Side-chain replacements in a minibinder against a Selenomonadales amidase

The starting design is a 75-residue minibinder that meets its target, a putative N-acetylmuramoyl-L-alanine amidase from Selenomonadales, with two helices and a loop. All structures and outcomes here come from modelling, so they are plausible predictions that no experiment has checked.

Target: MVHIIETNLNFASMLARDSTRRLIIHHTGGSAGDDFSAKELHIIHGGQGWAGIGYHLVIRKDGSVERGRPIWARGAHSVSGNHDSIGIHVCGNFELEETPIAQVESLFGVCADLCRQYGLAPADIIGHRDQDATACPGQELYALLPQIRKQVQQN

Starting design: MDEIERELAEAIEEVEDDEDRKVLARMLNYYLNNASDAAAGDDDADPPPGADAEQREKALSRLRDELIENGYMKQ

This is the structural model for those sequences.
């Protein structure tokens, strides 16, 4: 069971998610080594006019897992997937850097727990680029997803 | 650089705590470059910076308000 740091962020009104059919993996996409907290993303996304942070979970560079948007809520992380997915943000730019082992281990733990909680198959763990027209979550992290799926299958 | 962007940058430079100043500078830079692939999912969302000048100014003003509200900047 992965420990989630609760953040107690305040959100404007949100819709409930219709269903949970996928876990969508994101990166930050800025500078290599960027390590934004859930609170910092909450402020940025609030400044963009959203209810708050659009991702449900944030995996920091040290592997810490922070609560973002309430798990019941519709996300703001994928144009075509917000209504039926959980968004998981991995801090960094994985076009520019390798994914630290601490982040990989936390991503596996989060995916395993959520697949169990929502009855999802390993194939339901996807990168943002599988859902929308984007390079997110970056090639390095995207290339790790097959191994994450295999580990979730064996768990 | 437009006027609100300059005002934000100048306000951030006056933040006394060195770590707070670095965080704020990183947040402003990320917001302005809009490198995130995050998609708008909420109604009435403003576009990120990079739209026309009026839309960009409105978006920057909203960010400034959020930073003040959350205690990152003074009014």
């Amino acid at each position: 069971m992965v420990h989630i740091i609760e953040t107690n962020l305040n959100f404007a009104s949100m819709l409930a998610r219709d269903s949970t059919r996928r876990l969508i993996i994101h990166h930050t996409g800025g500078s290599a080594g960027d390590d934004f907290s859930a609170k910092e993303l909450h402020i940025i996304h609030g400044g963009q006019g959203w209810a708050g942070i659009g991702y449900h979970l944030v995996i920091r560079k040290d592997g810490s897992v922070e609560r973002g948007r309430p798990i019941w809520a519709r996300g703001a992380h994928s144009v075509s997937g917000n209504h039926d997915s959980i968004g998981i943000h991995v801090c960094g730019n994985f076009e520019l850097e390798e994914t630290p082992i601490a982040q990989v281990e936390s991503l596996f733990g989060v995916c395993a727990d959520l697949c169990r909680q929502y009855g999802l198959a390993p194939a339901d763990i996807i990168g943002h680029r599988d859902q929308d027209a984007t390079a997110c979550p970056g090639q390095e992290l995207y290339a790790l997803l097959p191994q994450i799926r295999k580990q979730v299958q064996q768990n | 650089m437009d006027e609100i962007e300059r005002e934000l940058a100048e306000a951030i430079e006056e933040v006394e705590d060195d770590e707070d100043r670095k965080v704020l500078a990183r947040m402003l830079n990320y917001y302005l470059n809009n490198a995130s692939d995050a998609a708008a999912g909420d109604d009435d969302a403003d576009p990120p910076p990079g739209a026309d000048a009026e839309q960009r100014e409105k978006a920057l003003s909203r960010l400034r308000d959020e930073l003040i509200e959350n205690g990152y900047m003074k009014q």

The binder's second and third helices lie against the target helix bearing I43 and I44. The loop between them reaches target W50, where binder D42 also pairs with target R69. Each candidate is compared with the parent, the best design so far, and replacements always refer to the binder.

The first candidate is A38V+A40L+E66F. Both loop alanines rest on target W50, and binder E66 lies against target G46. It ranks lower than the parent, with no reliable placement on the target. Added bulk may crowd the interface, though no single replacement can be blamed.

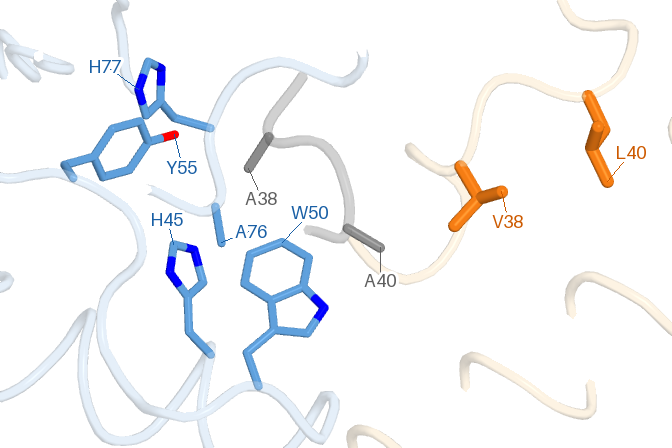
A38V and A40L overlaid on the parent's pose near target W50, Y55 and H77, with old side chains gray, new ones orange and target residues blue. Throughout, dashed lines are the polar contacts of just the one model drawn; the text follows the consensus of the predictions, so the two can differ.

A39T+P47S changes an alanine that contacts target V79 and a proline with no steady contact. This ranks higher and becomes the parent. Binder T39 only grazes target H77, but binder G41 gains a backbone hydrogen bond to target N82, and binder D43 a salt bridge to target R74. The benefit may come from the loop settling differently.

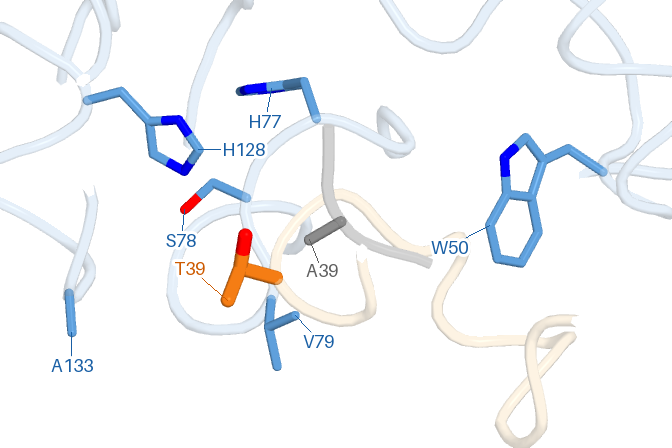
A39T near target H77, V79 and H128.

In N34H+D42I, the asparagine brushes target G29, while the aspartate touches target W50 and bonds to R69 and the A51 backbone. The candidate ranks lower and has no dependable pose. Isoleucine can make neither polar bond, a likely cost.

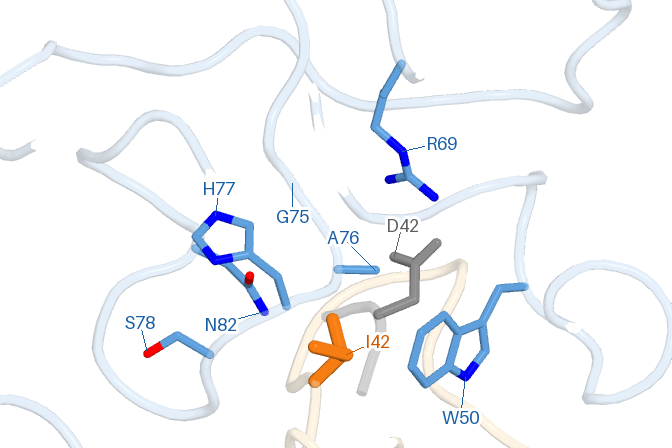
D42I near target W50, R69 and A76.

A35L+G41R replaces an alanine grazing target Q48 and the glycine whose backbone bonds to target N82. Again the ranking is lower, and the binding mode is uncertain. Arginine might suit this acidic loop position poorly, but the contacts offer no explanation.

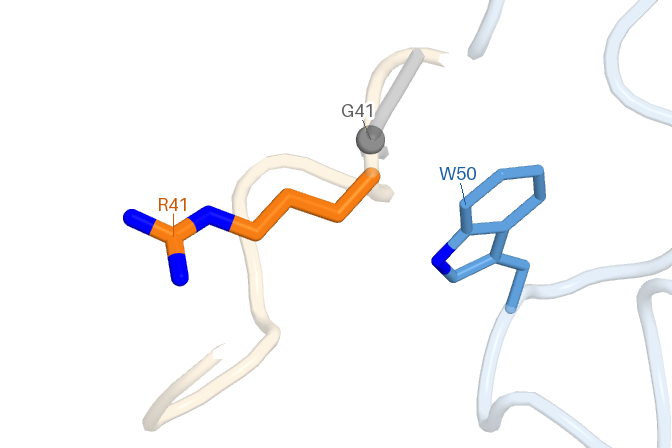
G41R beside target W50.

Next is N34T+A35L+S36G+P48G. The first two positions lightly touch target G29 and Q48 respectively, and the others have no steady partner. It ranks level with the parent, which stays. Binder T34 and L35 merely skim target Q48, and binder P49 loses contact with it, so little seems gained.

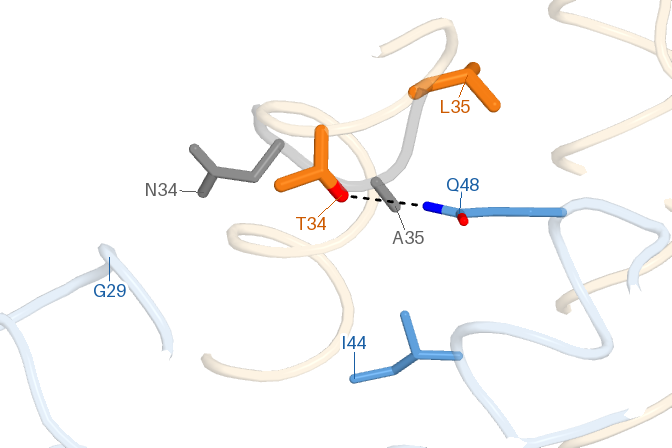
N34T and A35L near target G29, I44 and Q48.

G41Y+D43E alters the loop residues bonded to target N82 and R74. The pair ranks lower, without a trustworthy pose. Both bonds remain chemically possible, so the cause is unclear.

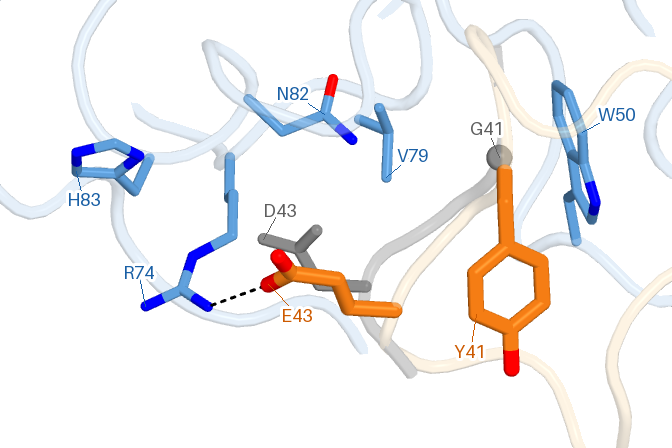
G41Y and D43E near target W50, R74 and N82.

T39Y+D43T+R62H+L63Y spans the loop and third helix, where the old residues touch, in order, target H77 (lightly), R74, G47 with G49, and I43. This candidate ranks far lower and finds no convincing position. Losing a salt bridge and arginine's reach while adding bulky rings could all contribute.

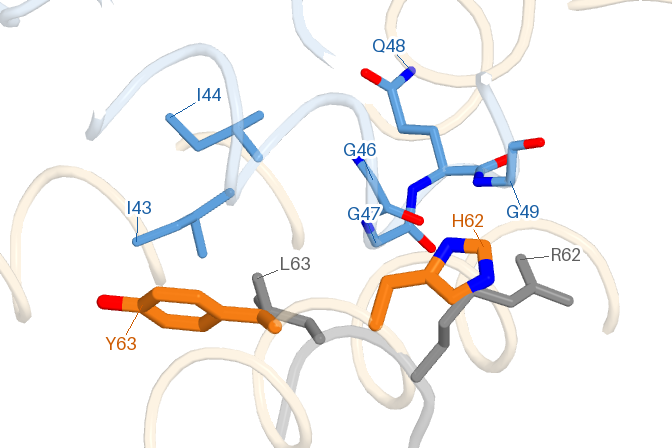
R62H and L63Y overlaid on the parent's pose near target I43, G47 and G49.

T39N+K74P changes the threonine grazing target H77 and a lysine with no steady contact. It ranks lower, and its placement is unreliable. Threonine's branched shape may help set the loop, though the proline could also be responsible.

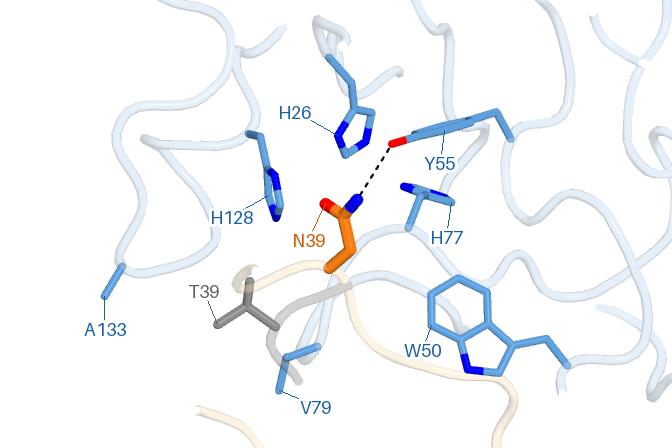
T39N near target H77, V79 and H128.

V23R+M27Q+L63N replaces a valine on target E40, a methionine across target F36, E40, I43 and I44, and a leucine on target I43. The result ranks far lower, with no settled pose. Polar side chains probably cover this largely hydrophobic patch poorly.

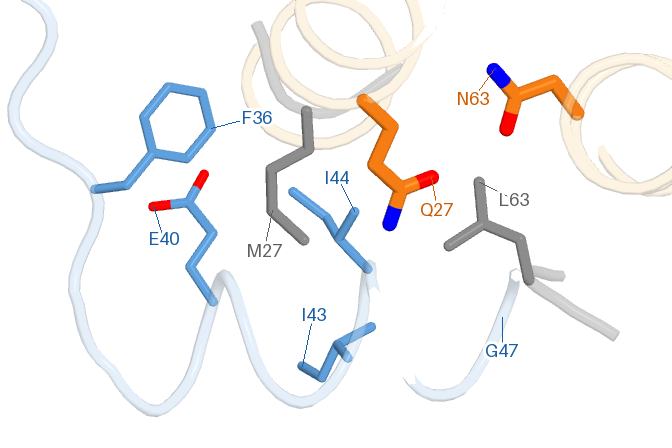
M27Q and L63N near target F36, I43 and I44.

In Y30S+G41Y+R62Y, the tyrosine lies on target T28, F36 and I44, the glycine bonds to target N82, and the arginine runs along target G47 and G49. The combination ranks far lower and cannot be placed with confidence. Serine gives up a broad aromatic surface, and the arginine may be missed too.

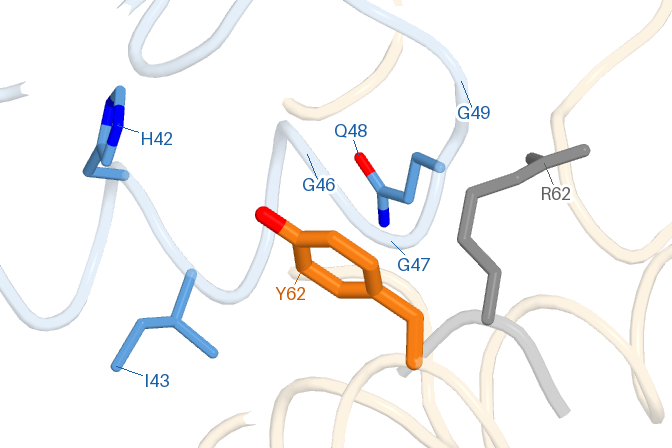
R62Y near target G47, Q48 and G49.

Y31F+N34T+A40Q+D43E comes next. Binder Y31 covers target I44, G47 and Q48, hydrogen bonding to the G47 backbone, and binder N34 brushes target G29. Binder A40 rests on target H77 with a backbone-to-backbone bond, and binder D43 pairs with target R74. Ranking far higher, this candidate becomes the parent.

Binder F31 keeps the packing without the hydroxyl's bond, T34 skims target Q48, and E43 keeps the salt bridge. Binder Q40 now lies against target W50 and H77 and hydrogen bonds to Y55, while binder T39 reaches target D132. Glutamine's length and polar tip plausibly suit this aromatic pocket, though its share of the gain is not isolated.

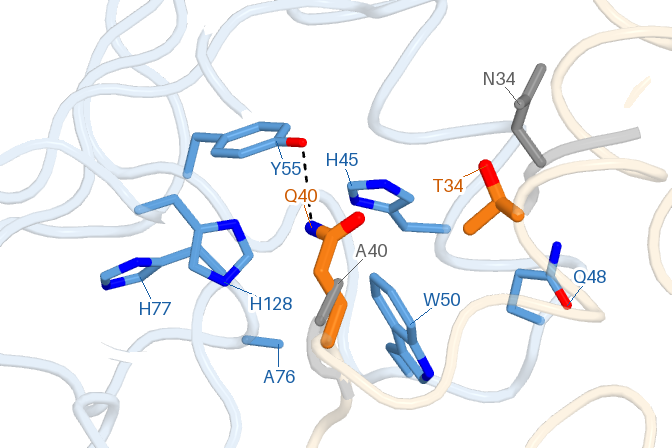
A40Q and N34T near target Q48, W50, Y55 and H77.

Y30W+Q40L+R62L changes the tyrosine on target T28, F36 and I44, the glutamine bonded to target Y55, and the arginine, which now bonds to the backbone of target G47 and Q48. It ranks far lower, with no dependable pose. Leucine cannot supply those hydrogen bonds, and tryptophan may be too large.

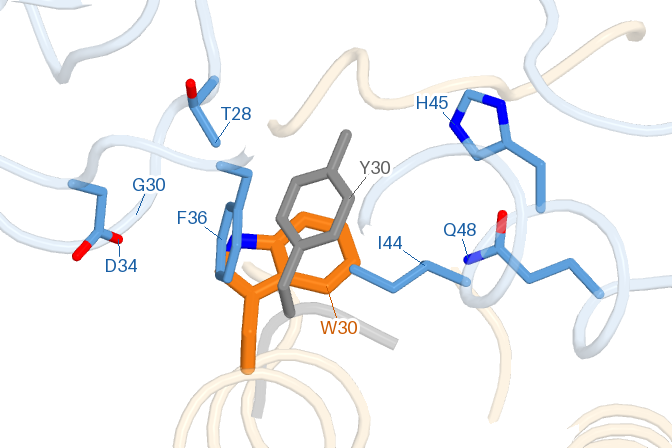
Y30W near target T28, F36 and I44.

In N33L+G41Y+D44E, only the glycine has a steady contact, its backbone bond to target N82. The candidate ranks higher and takes over as parent. Binder Y41 preserves that bond, L33 grazes target G29, and the longer E44 reaches target L15, perhaps extending the interface. G41Y also appeared in candidates that ranked lower, so its effect may depend on the accompanying residues.

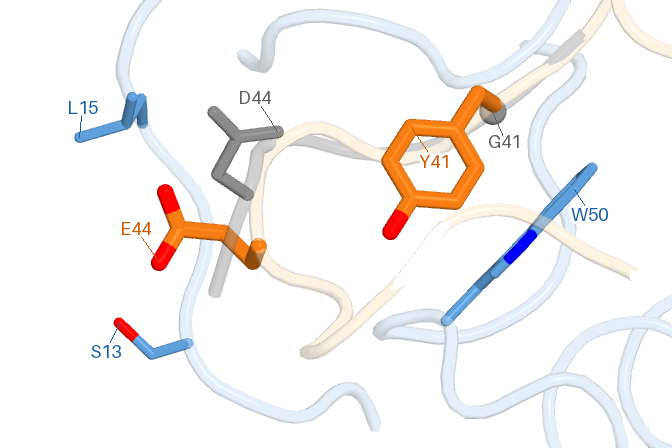
G41Y and D44E near target S13, L15 and W50.

V23A+P48K+Y72F involves a valine now barely reaching target E40, a proline without a partner, and a tyrosine on target I43. The ranking is essentially unchanged, and the parent stays. Binder A23 still grazes target E40 and F72 still meets target I43, suggesting that the hydroxyl is dispensable.

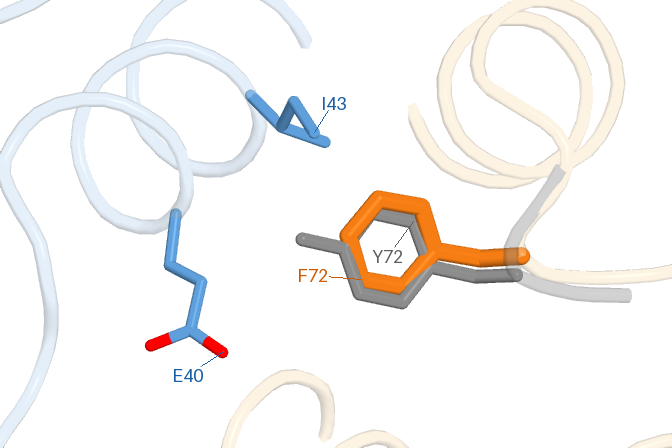
Y72F near target E40 and I43.

N29R+S61L changes helix positions with no steady target contact. It ranks about the same and is not kept. Neither new side chain engages the target, which probably explains the tie.

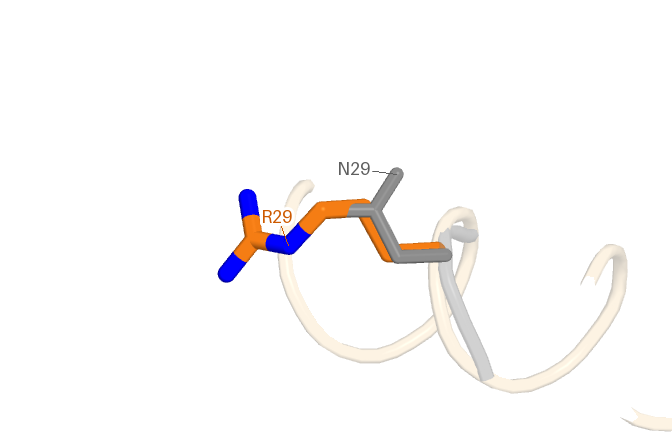
N29R, with no target residue close enough to draw.

Next is V23N+T39Y+D42E. Binder V23 grazes target E40. Binder T39 now bonds through its backbone to target V79 and H128 and touches D132 and T134. Binder D42 contacts target W50 and A76 and bonds to A51 and R69. This candidate ranks far lower.

Binder N23 gains a hydrogen bond to target E40, and the helices pick up other contacts, but the loop loses much of its hold. Binder Y39 has no steady partner, E42 keeps only target W50, and Q40 loses target Y55 and H77. Larger residues seem to dislodge the loop, even with its charge preserved.

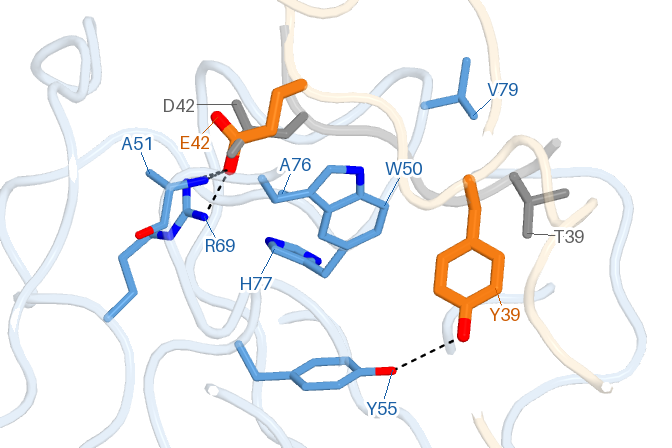
T39Y and D42E near target W50, R69, H77 and V79.

F31S+A59S+R62Q+N70L replaces three residues gathered around target G47 and Q48, the alanine only lightly touching, and an asparagine on target I43. It ranks far lower, leaving the pose uncertain. Removing the ring and shortening the arginine probably weaken the hold on the end of the target helix.

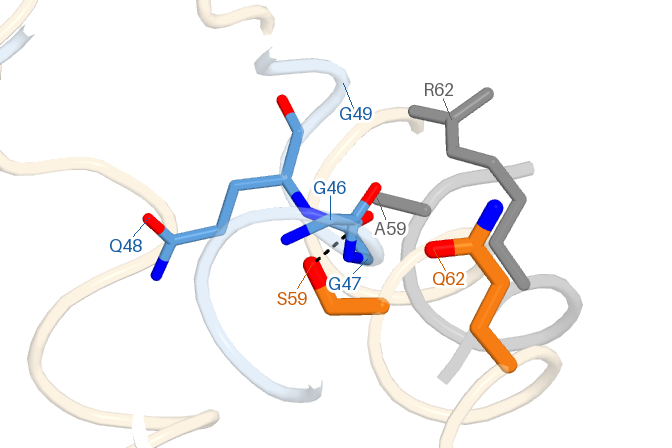
R62Q and A59S near target G47, Q48 and G49.

A35L+E66L changes an alanine skimming target Q48 and a glutamate now skimming target I43. The pair ranks higher and becomes the parent. Binder L35 settles against target Q48 and L66 against G46. Binder Y30 and Q40 gain bonds to the backbone of target T28 and A76 respectively, and binder L63 meets target I43, though binder F31 loses its backbone bond to target Q48. The leucines probably improve the packing, although A35L brought no gain in earlier combinations.

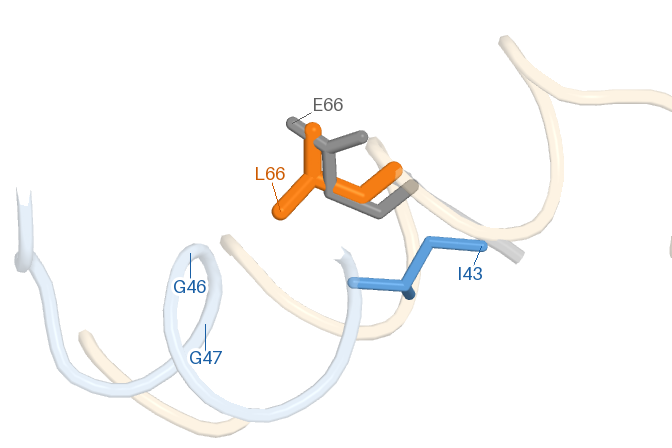
E66L near target I43, G46 and G47.

That candidate is the best overall, ranking far higher than the start with a confidently predicted interface. It carries Y31F+N33L+N34T+A35L+A39T+A40Q+G41Y+D43E+D44E+P47S+E66L.

Final design: MDEIERELAEAIEEVEDDEDRKVLARMLNYFLLTLSDATQYDEEADSPPGADAEQREKALSRLRDLLIENGYMKQ

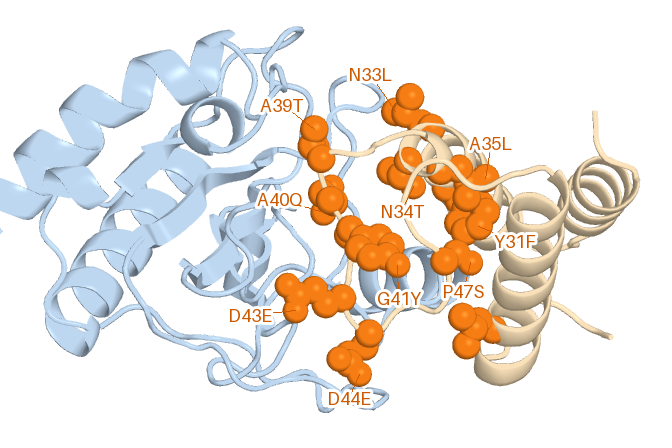
The final complex, with the target pale blue, the binder pale orange and side chains that differ from the start as orange spheres.

On the helices, the predictions favor hydrophobic cover for target F36, I43 and I44, supplied by binder M27, Y30, F31, L63 and L67, with leucines at binder 35 and 66 against target Q48 and G46. They also favor arginine at binder 62, whose long side chain can reach the backbone of target G47 and Q48. Every candidate replacing it ranks far lower, though always with other changes.

In the binder's loop, the favored residues are a compact threonine at 39, glutamine at 40 for target W50, Y55 and H77, the short aspartate at 42 for target R69, and an acid at 43 for target R74. Binder 41 should keep its backbone bond to target N82, and glutamate at 44 can reach target L15.

The predictions argue against making the hydrophobic face polar, shrinking the rings at binder 30 and 31, and placing tryptophan at 30, tyrosine at 39, leucine at 40, or isoleucine or glutamate at 42. Because replacements were tested in groups, these preferences remain inferences.